Interviewer: What surface does this antibody Fv cover?

Designer: A patch of strands, with an adjoining helix and loop, on the ribosomal processing cysteine protease Prp from Oscillospiraceae. Every structure and outcome here is a computed prediction, not a laboratory measurement.

Interviewer: The target sequence is: MVVCDFLKDPKGELLGFLMEGHAGSGREDKGEEIVCAAVSSAAYLVVNTITDVLHAEAVVDTADGRCSLKLPSGRAYSSQPILEGFKLHMLGLEEQYPKRIKVRYQEV

The starting Fv, numbered sequentially along each chain, is: VH: QVQLQQSGAELVKPGASVKISCKASGYSDTISFDNWVKQRPGKGLEWIGQIRPQTGVTNYNGKFKGKATLTADKSSSTAYMQFSSLTSEDSAVYFCARFEPDPDEIWMYWGQGTTLTVSS VL: DIQMTQTTSSLSASLGDRVSISCRASQDIGRGVNWYQQKPDGTVKLLIHYASDLQSGVPSRFSGSGFGTDYSLTITNLEQEDIATYFCQQDLVVHSTFGAGTKLEIK

Folding the sequences together gives this model.
């Protein structure tokens, strides 16, 4: 299962995400491979857009089974469309694979 | 199948501290959260906080921030909740609940509860 | 905080009846609702995850429904073992919250 926490400020602006869970070793479960690929591909698109297209100041941590992106409060306005899009993507995956994906929120 | 065993009932005086344990048996976790929940007699359930045992990362209900401290010992699969500066309002049953999914199902396992009585 | 409201604190019903227990969220939480059963001995178990997903080992006479702010747990063909208190919970936000519970009694 992948758990993805979206980070929000008190006004509800998205500041990033913390994502953890299975990303690689379960090659025998084809359903899990499809979900991991959909999540990983989307996460890379989001991170690359924020860092390399929008040039936003983000703290990014990527490792096997882990991906996070954090933006400073007050510096996330240009990243809202891509973060909202990623949120909708993850919510869609959760609805389709509720035993594989969990989306949560944290106020920071 | 995961089973959660909580430490026994506690009878303590106001101002004391107490530490409640919750030991998991069965599955080892790959991704898990240990939640703590308070239930006073005739009242609903109140979330205290959670801990990621793999990382030690915690999230607290603001009402319990500074009151409760969550820790975990990954090697023994045991989570702990320590309360400080106890008052009679802290008398309740306290549950641990572990979110631990497996490939086939979402699992939320509950401990049996620990009764805390704060009495002078 | 997201408040979860169960306006009915207790229900009384007969064996074989159909009952519905309501839960309302203070804001849109999509399908981020779980239902728990607490037996009189204090034991708690998850019945329904993600508004409508029935847990393994839970009888099919239990079902959940709802989206947005309004949710219900439905129990058909009530049995003696269904005497319990039922709680809704939102887990959309990491700071999760519970309803006050609805106590079900069999008359």
């Amino acid at each position: 299962m992948v758990v993805c926490d979206f980070l929000k400020d008190p006004k509800g602006e998205l500041l990033g995400f913390l994502m953890e869970g299975h990303a690689g070793s379960g090659r025998e479960d084809k359903g899990e491979e499809i979900v991991c690929a959909a999540v990983s591909s989307a996460a890379y698109l989001v991170v690359n857009t924020i860092t390399d297209v929008l040039h936003a100041e983000a703290v990014v941590d990527t490792a096997d089974g882990r991906c996070s992106l954090k933006l400073p409060s007050g510096r996330a306005y240009s990243s809202q469309p891509i973060l909202e899009g990623f949120k909708l993507h993850m919510l869609g995956l959760e609805e389709q694979y509720p035993k594989r994906i969990k989306v949560r929120y944290q106020e920071v | 199948q995961v089973q959660l065993q909580q430490s026994g009932a506690e009878l303590v005086k106001p101002g004391a501290s107490v530490k409640i344990s919750c030991k998991a048996s069965g599955y080892s976790d790959t991704i898990s959260f240990d939640n703590w929940v308070k239930q006073r007699p005739g009242k609903g359930l109140e979330w205290i906080g959670q801990i990621r045992p793999q990382t030690g990362v915690t999230n607290y209900n603001g009402k319990f921030k500074g009151k409760a401290t969550l820790t975990a010992d990954k090697s023994s699969s045991t989570a702990y909740m320590q309360f400080s500066s106890l008052t009679s309002e802290d008398s309740a049953v306290y549950f641990c609940a572990r979110f631990e999914p497996d490939p086939d199902e979402i699992w939320m396992y509950w401990g049996q509860g620990t009764t805390l009585t704060v009495s002078s | 905080d997201i408040q979860m409201t169960q306006t009915t604190s207790s229900l009384s019903a007969s064996l074989g009846d159909r009952v519905s227990i309501s839960c309302r969220a203070s804001q849109d939480i999509g399908r981020g609702v779980n239902w728990y059963q607490q037996k009189p001995d204090g034991t708690v178990k998850l019945l329904i995850h993600y508004a409508s997903d029935l847990q393994s080992g839970v009888p099919s006479r239990f079902s959940g429904s709802g989206f947005g702010t309004d949710y219900s747990l439905t129990i058909t063909n009530l049995e003696q073992e269904d005497i319990a208190t039922y709680f809704c919970q939102q887990d959309l936000v990491v700071h999760s919250t519970f309803g006050a519970g609805t106590k079900l009694e069999i008359k």

Suppose someone swaps in heavy-chain F33L/light-chain R31D. Is that an upgrade for binding?

Designer: No, a predicted downgrade. Heavy-chain Phe33 rests against target Val3 and Arg104, and light-chain Arg31 pairs with target Glu95. The candidate cannot be placed reliably, but losing the ring or facing one acid with another could each hurt. The start remains the reference, the design to beat.

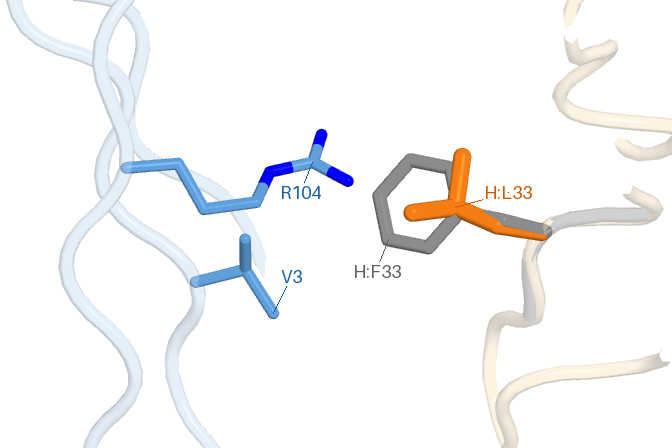
Heavy-chain F33L overlaid on the reference pose, with the old side chain gray, the new one orange, and target Val3 and Arg104 blue. Throughout, dashed lines are the polar contacts of just the one model drawn; a bond that most other predictions lack is treated as absent in the text.

Interviewer: Which direction does affinity move with heavy-chain E100P?

Designer: Sharply upward, in the prediction. The glutamate has no steady partner, whereas proline sits against target Val3, Lys102 and Arg104. Other contacts rearrange, including a new hydrogen bond from light-chain His49 to the backbone of target Pro98. Proline restricts its own backbone, so it may favorably shape this loop, CDR-H3. This becomes the reference.

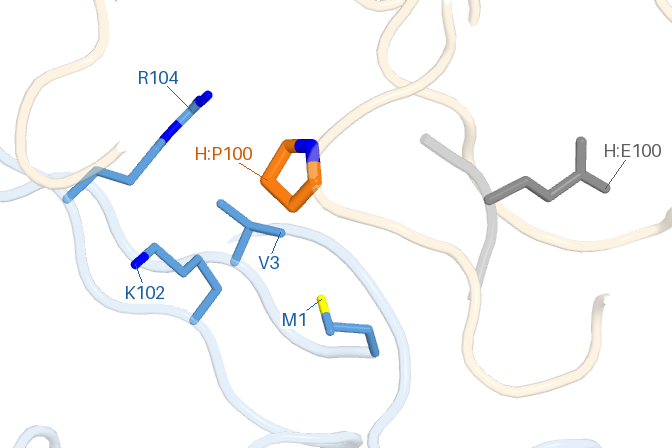
Heavy-chain E100P in the new pose, near target Met1, Val3, Lys102 and Arg104.

Interviewer: Does heavy-chain R52N/light-chain V93S leave affinity intact?

Designer: No, predicted affinity drops steeply. Heavy-chain Arg52 in CDR-H2 forms salt bridges with target Asp5 and Glu20, while light-chain Val93 touches target Tyr105. No dependable pose emerges, perhaps because asparagine lacks the charge and serine offers less nonpolar surface.

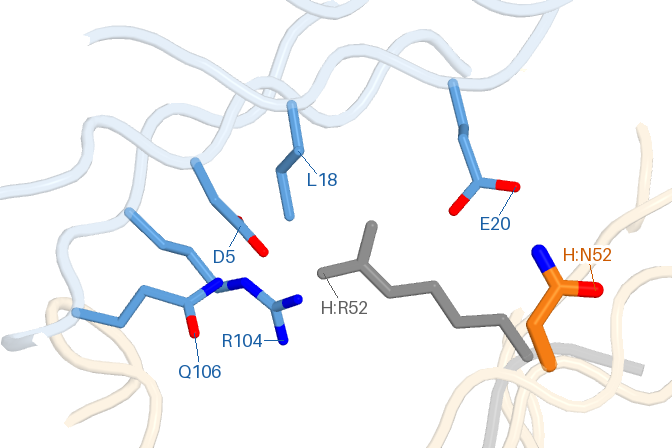
Heavy-chain R52N overlaid near target Asp5, Glu20 and Arg104.

Interviewer: Would heavy-chain F33R/D104H bind any differently from the reference?

Designer: Yes, far more weakly, as modelled. Heavy-chain Phe33 covers target Val3, and heavy-chain Asp104 touches target Ser25 and pairs with target Arg100. The new arrangement is uncertain. Arginine may suit the nonpolar valine poorly, but the two mutations' effects cannot be separated.

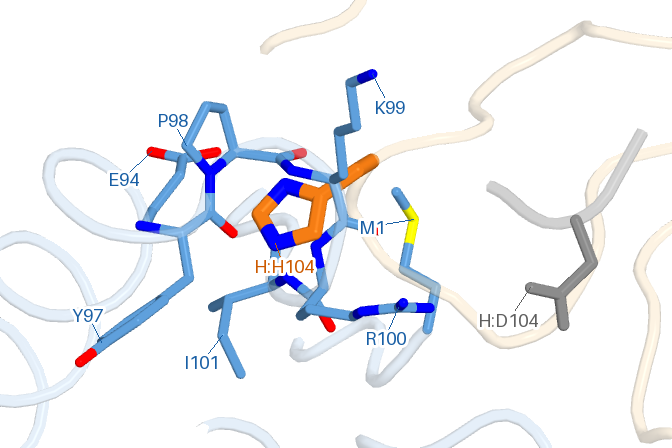
Heavy-chain D104H overlaid near target Met1, Lys99 and Arg100.

Interviewer: How does heavy-chain R52H/D104L alter recognition?

Designer: Predicted recognition worsens greatly, leaving no trustworthy placement. Histidine is shorter than arginine and mostly neutral, so it probably cannot hold target Asp5 and Glu20, and leucine cannot form a salt bridge with target Arg100.

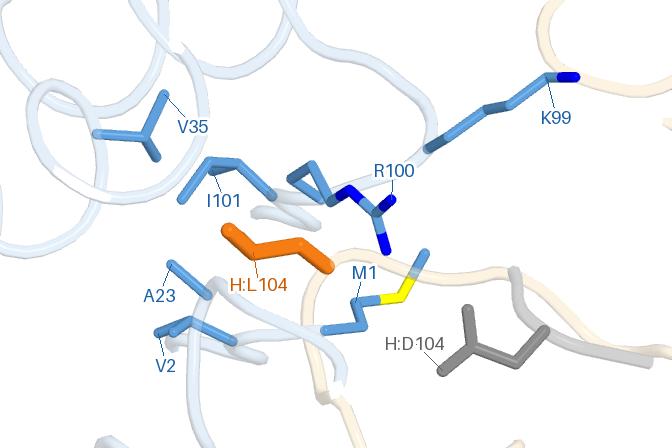
Heavy-chain D104L overlaid near target Met1, Lys99 and Arg100.

Interviewer: Would you expect heavy-chain P103N/light-chain D53K to loosen the hold?

Designer: Yes, the modelled hold loosens. Heavy-chain residue 103 leaves target Lys99 and Arg100 for Glu32, and light-chain residue 53 moves from target Lys99 to Pro98. CDR-H3 gains contacts with target Met1, but heavy-chain Pro100 loses its own. Removing a proline may let the loop settle less favorably.

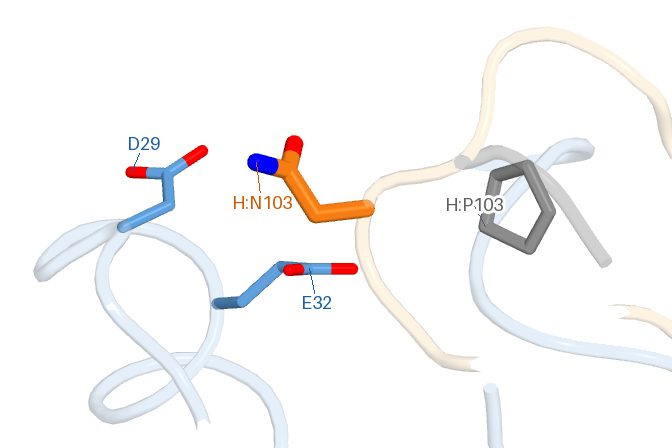
Heavy-chain P103N in the new pose, near target Asp29 and Glu32.

Interviewer: Would swapping in heavy-chain N59D/P100H be an upgrade?

Designer: No, a large predicted downgrade. Heavy-chain residue 59 keeps its hydrogen bond to target Gln106, but the histidine retains none of proline's packing against target Val3, Lys102 and Arg104. That makes the lost proline the likelier cause.

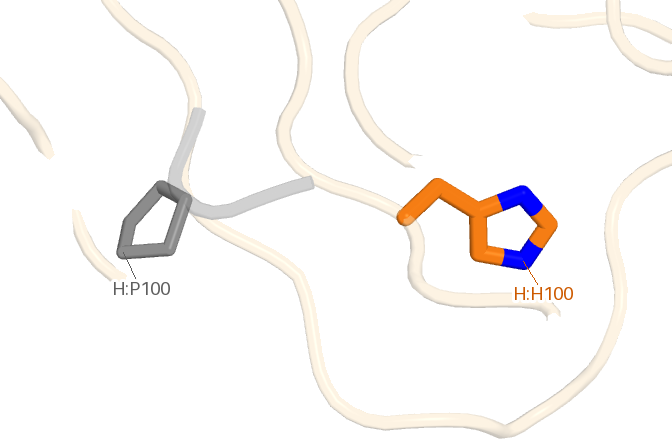
Heavy-chain P100H in the new pose, with no target residue close enough to draw.

Interviewer: Where does affinity go with heavy-chain P103L and light-chain D91G/V94E?

Designer: Far downward, by the prediction, with no reliable pose. In the reference, heavy-chain Pro103 touches target Lys99 and Arg100, and light-chain Asp91 pairs with target Lys102. Light-chain Val94 lies against target Arg104 and Gln106 and bonds backbone to backbone with target Tyr105. Disturbing any of these could be costly.

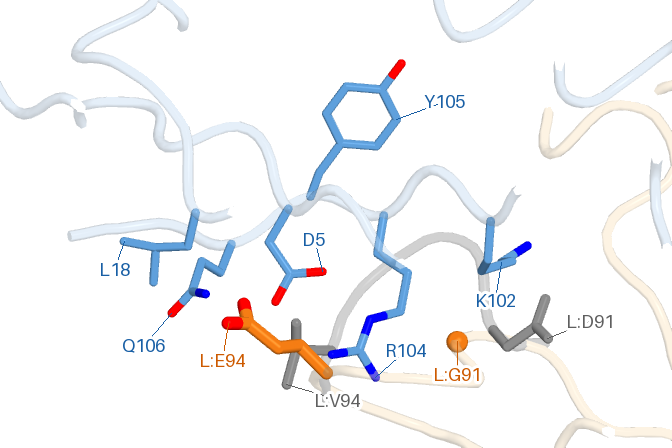
Light-chain D91G/V94E overlaid near target Lys102, Arg104, Tyr105 and Gln106.

Interviewer: Does affinity survive heavy-chain F33Q/light-chain H49N?

Designer: No, computed affinity falls a long way. Light-chain framework residue 49 still bonds to the backbone of target Pro98. The glutamine trades packing on target Val3 for a hydrogen bond to target Arg104, and heavy-chain Pro100 loses its contacts. A polar bond seems a poor substitute for the ring.

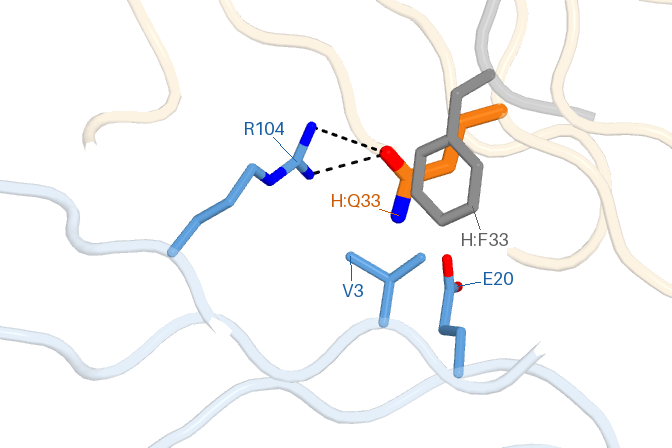
Heavy-chain F33Q with target Val3, Glu20 and Arg104.

Interviewer: Would heavy-chain Q50D with light-chain Y50R/L54Y bind any differently?

Designer: No, essentially no differently in the prediction. Heavy-chain Asp50 turns a hydrogen bond with target Arg104 into a salt bridge. Light-chain Arg50 pairs with target Glu94 and Glu95, where tyrosine simply packs, and light-chain Tyr54 loses a faint touch on target Lys99. Heavy-chain Pro100 also disengages, so gains and losses may cancel. The reference stands.

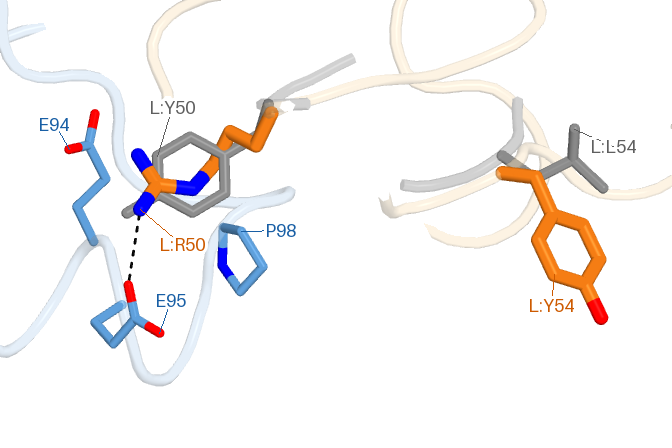
Light-chain Y50R/L54Y with target Glu94, Glu95 and Pro98.

Interviewer: What does heavy-chain S28T/light-chain D53H do to recognition?

Designer: Modelled recognition is about unchanged. Heavy-chain residue 28 has no steady contact either way, and light-chain residue 53 merely exchanges target Lys99 for Pro98. Neither mutation is kept.

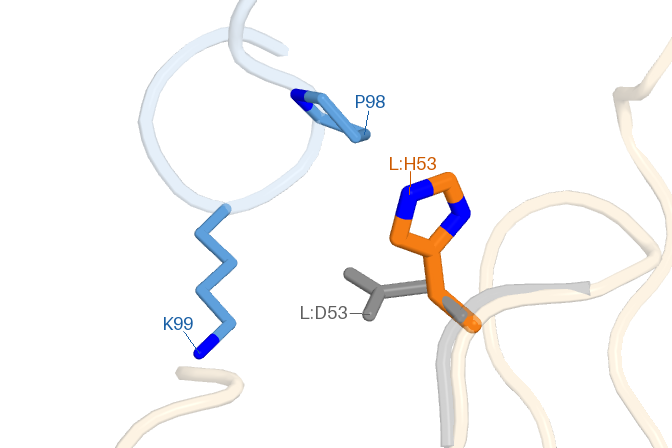
Light-chain D53H with target Pro98 and Lys99.

Interviewer: Would light-chain D91K loosen the hold?

Designer: Yes, the predicted hold loosens drastically. This CDR-L3 aspartate forms a salt bridge with target Lys102, and the mutation would bring two positive charges together. Repulsion is a natural inference, though there is no credible pose to inspect.

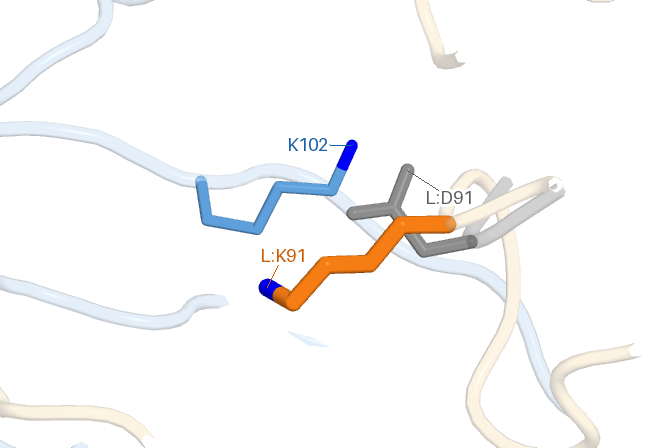
Light-chain D91K overlaid near target Lys102.

Interviewer: Suppose heavy-chain D104N/light-chain L92H goes in. An upgrade?

Designer: Yes, a predicted upgrade, and the new reference. Heavy-chain Asn104 gives up target Ser25 and the Arg100 salt bridge, only grazing target Glu32, so that bridge appears dispensable. Light-chain His92 keeps leucine's packing and backbone hydrogen bond with target Tyr105. Heavy-chain Pro103 picks up target Met1, and light-chain Val94 reaches target Asp5. These contacts don't clearly explain the gain.

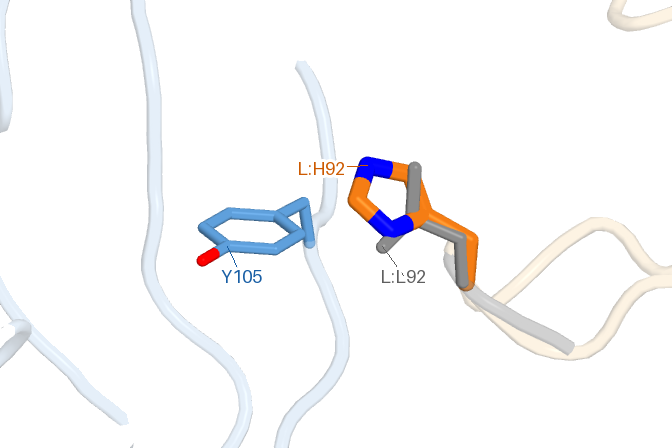
Light-chain L92H with target Tyr105.

Interviewer: Which way does affinity move with light-chain H92E?

Designer: Steeply downward, as computed. Histidine lies against target Tyr105, whereas the glutamate candidate finds no convincing placement. A carboxylate may pack poorly on that ring or be repelled by nearby target Glu94.

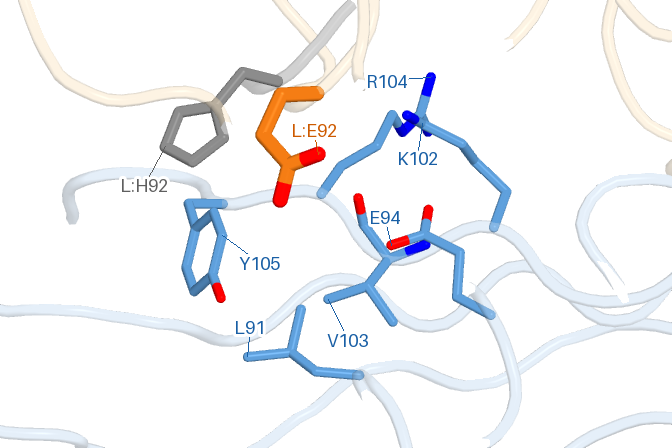
Light-chain H92E overlaid near target Glu94, Lys102 and Tyr105.

Interviewer: Does heavy-chain R52D leave affinity intact?

Designer: No, expected affinity drops severely, and the pose becomes uncertain. An acid replaces the partner of target Asp5 and Glu20. The arginine does sit near the like charge of target Arg104, but its salt bridges apparently matter more.

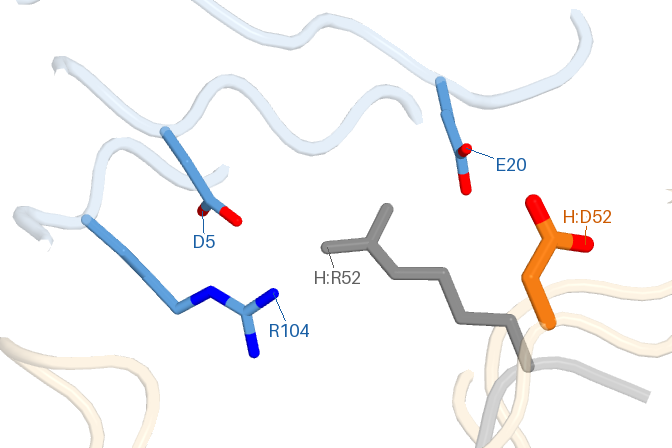
Heavy-chain R52D with target Asp5, Glu20 and Arg104.

Interviewer: Would light-chain H92T bind differently from the reference?

Designer: Yes, much more weakly, according to the prediction. The backbone hydrogen bond to target Tyr105 survives, but the packing there disappears, the binder shifts, and light-chain Val94 leaves target Asp5. Threonine may be too short to reach the ring as leucine and histidine do.

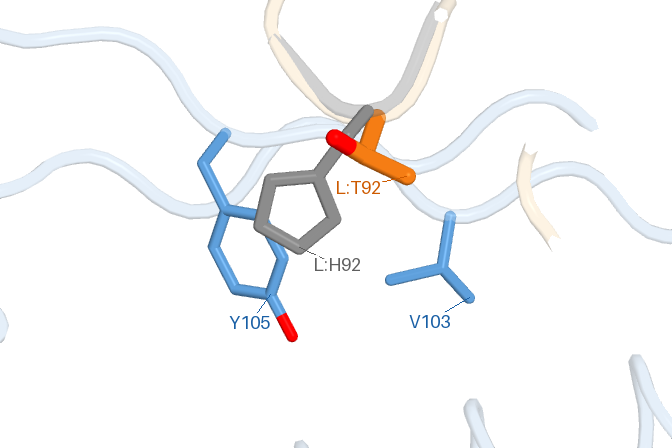
Light-chain H92T with target Val103 and Tyr105.

Interviewer: How does heavy-chain T55F/I106Y with light-chain G32S alter recognition?

Designer: Predicted recognition improves, and all three are kept. Where threonine only brushes target Glu20, heavy-chain Phe55 spreads across target Leu18, Met19, Glu20, Arg66, Cys67 and Ser68. Heavy-chain Tyr106 reaches target Met1 and Lys102, where isoleucine has no steady contact. Light-chain Ser32 turns glycine's faint touch on target Lys102 into a hydrogen bond. Heavy-chain Pro103 and light-chain Val94 lose some packing. The larger side chains plausibly fill unused space, though none can take sole credit.

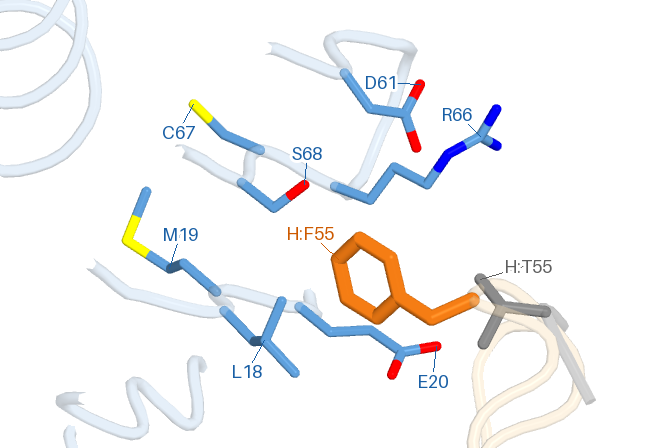
Heavy-chain T55F in the new pose, near target Leu18, Met19, Glu20, Arg66, Cys67 and Ser68.

Interviewer: Which design comes out best overall?

Designer: The one carrying heavy-chain T55F/E100P/D104N/I106Y and light-chain G32S/L92H. It is predicted to bind far better than the start, with a confidently modelled interface.

Its sequence is: VH: QVQLQQSGAELVKPGASVKISCKASGYSDTISFDNWVKQRPGKGLEWIGQIRPQFGVTNYNGKFKGKATLTADKSSSTAYMQFSSLTSEDSAVYFCARFPPDPNEYWMYWGQGTTLTVSS VL: DIQMTQTTSSLSASLGDRVSISCRASQDIGRSVNWYQQKPDGTVKLLIHYASDLQSGVPSRFSGSGFGTDYSLTITNLEQEDIATYFCQQDHVVHSTFGAGTKLEIK

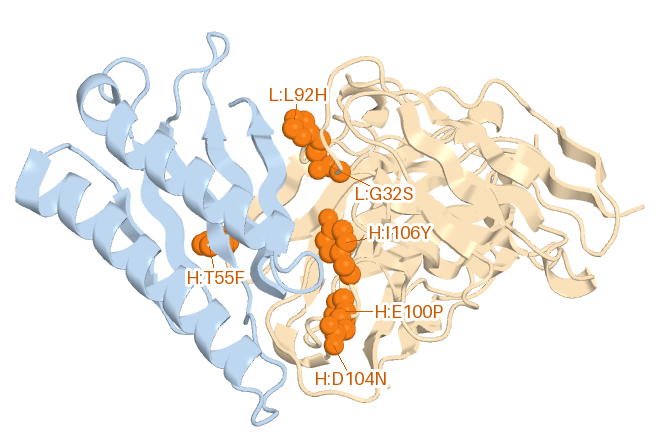
The final complex, with the target pale blue, the binder pale orange, and side chains that differ from the start as orange spheres.

Interviewer: So what does this target want from a binder?

Designer: The predictions favor matched charges: heavy-chain Arg52 against target Asp5 and Glu20, and light-chain Asp91 against target Lys102. Light-chain Arg31 also pairs with target Glu95, though its contribution is never isolated.

They favor proline at heavy-chain position 100, probably for loop shape, since it has no steady target contact in the final complex. They also favor broad packing: heavy-chain Phe33 over target Val3, and histidine or leucine at light-chain position 92 against target Tyr105, whose backbone pairs with CDR-L3. Aromatic rings at heavy-chain positions 55 and 106 and a small hydrogen-bonding side chain at light-chain position 32 help as a group.

The things to avoid are reversing the charge at heavy-chain 52 or light-chain 91, putting a short or acidic residue at light-chain 92, and probably removing the ring at heavy-chain 33. Extra salt bridges do not guarantee better predicted binding, particularly when packing is lost with them.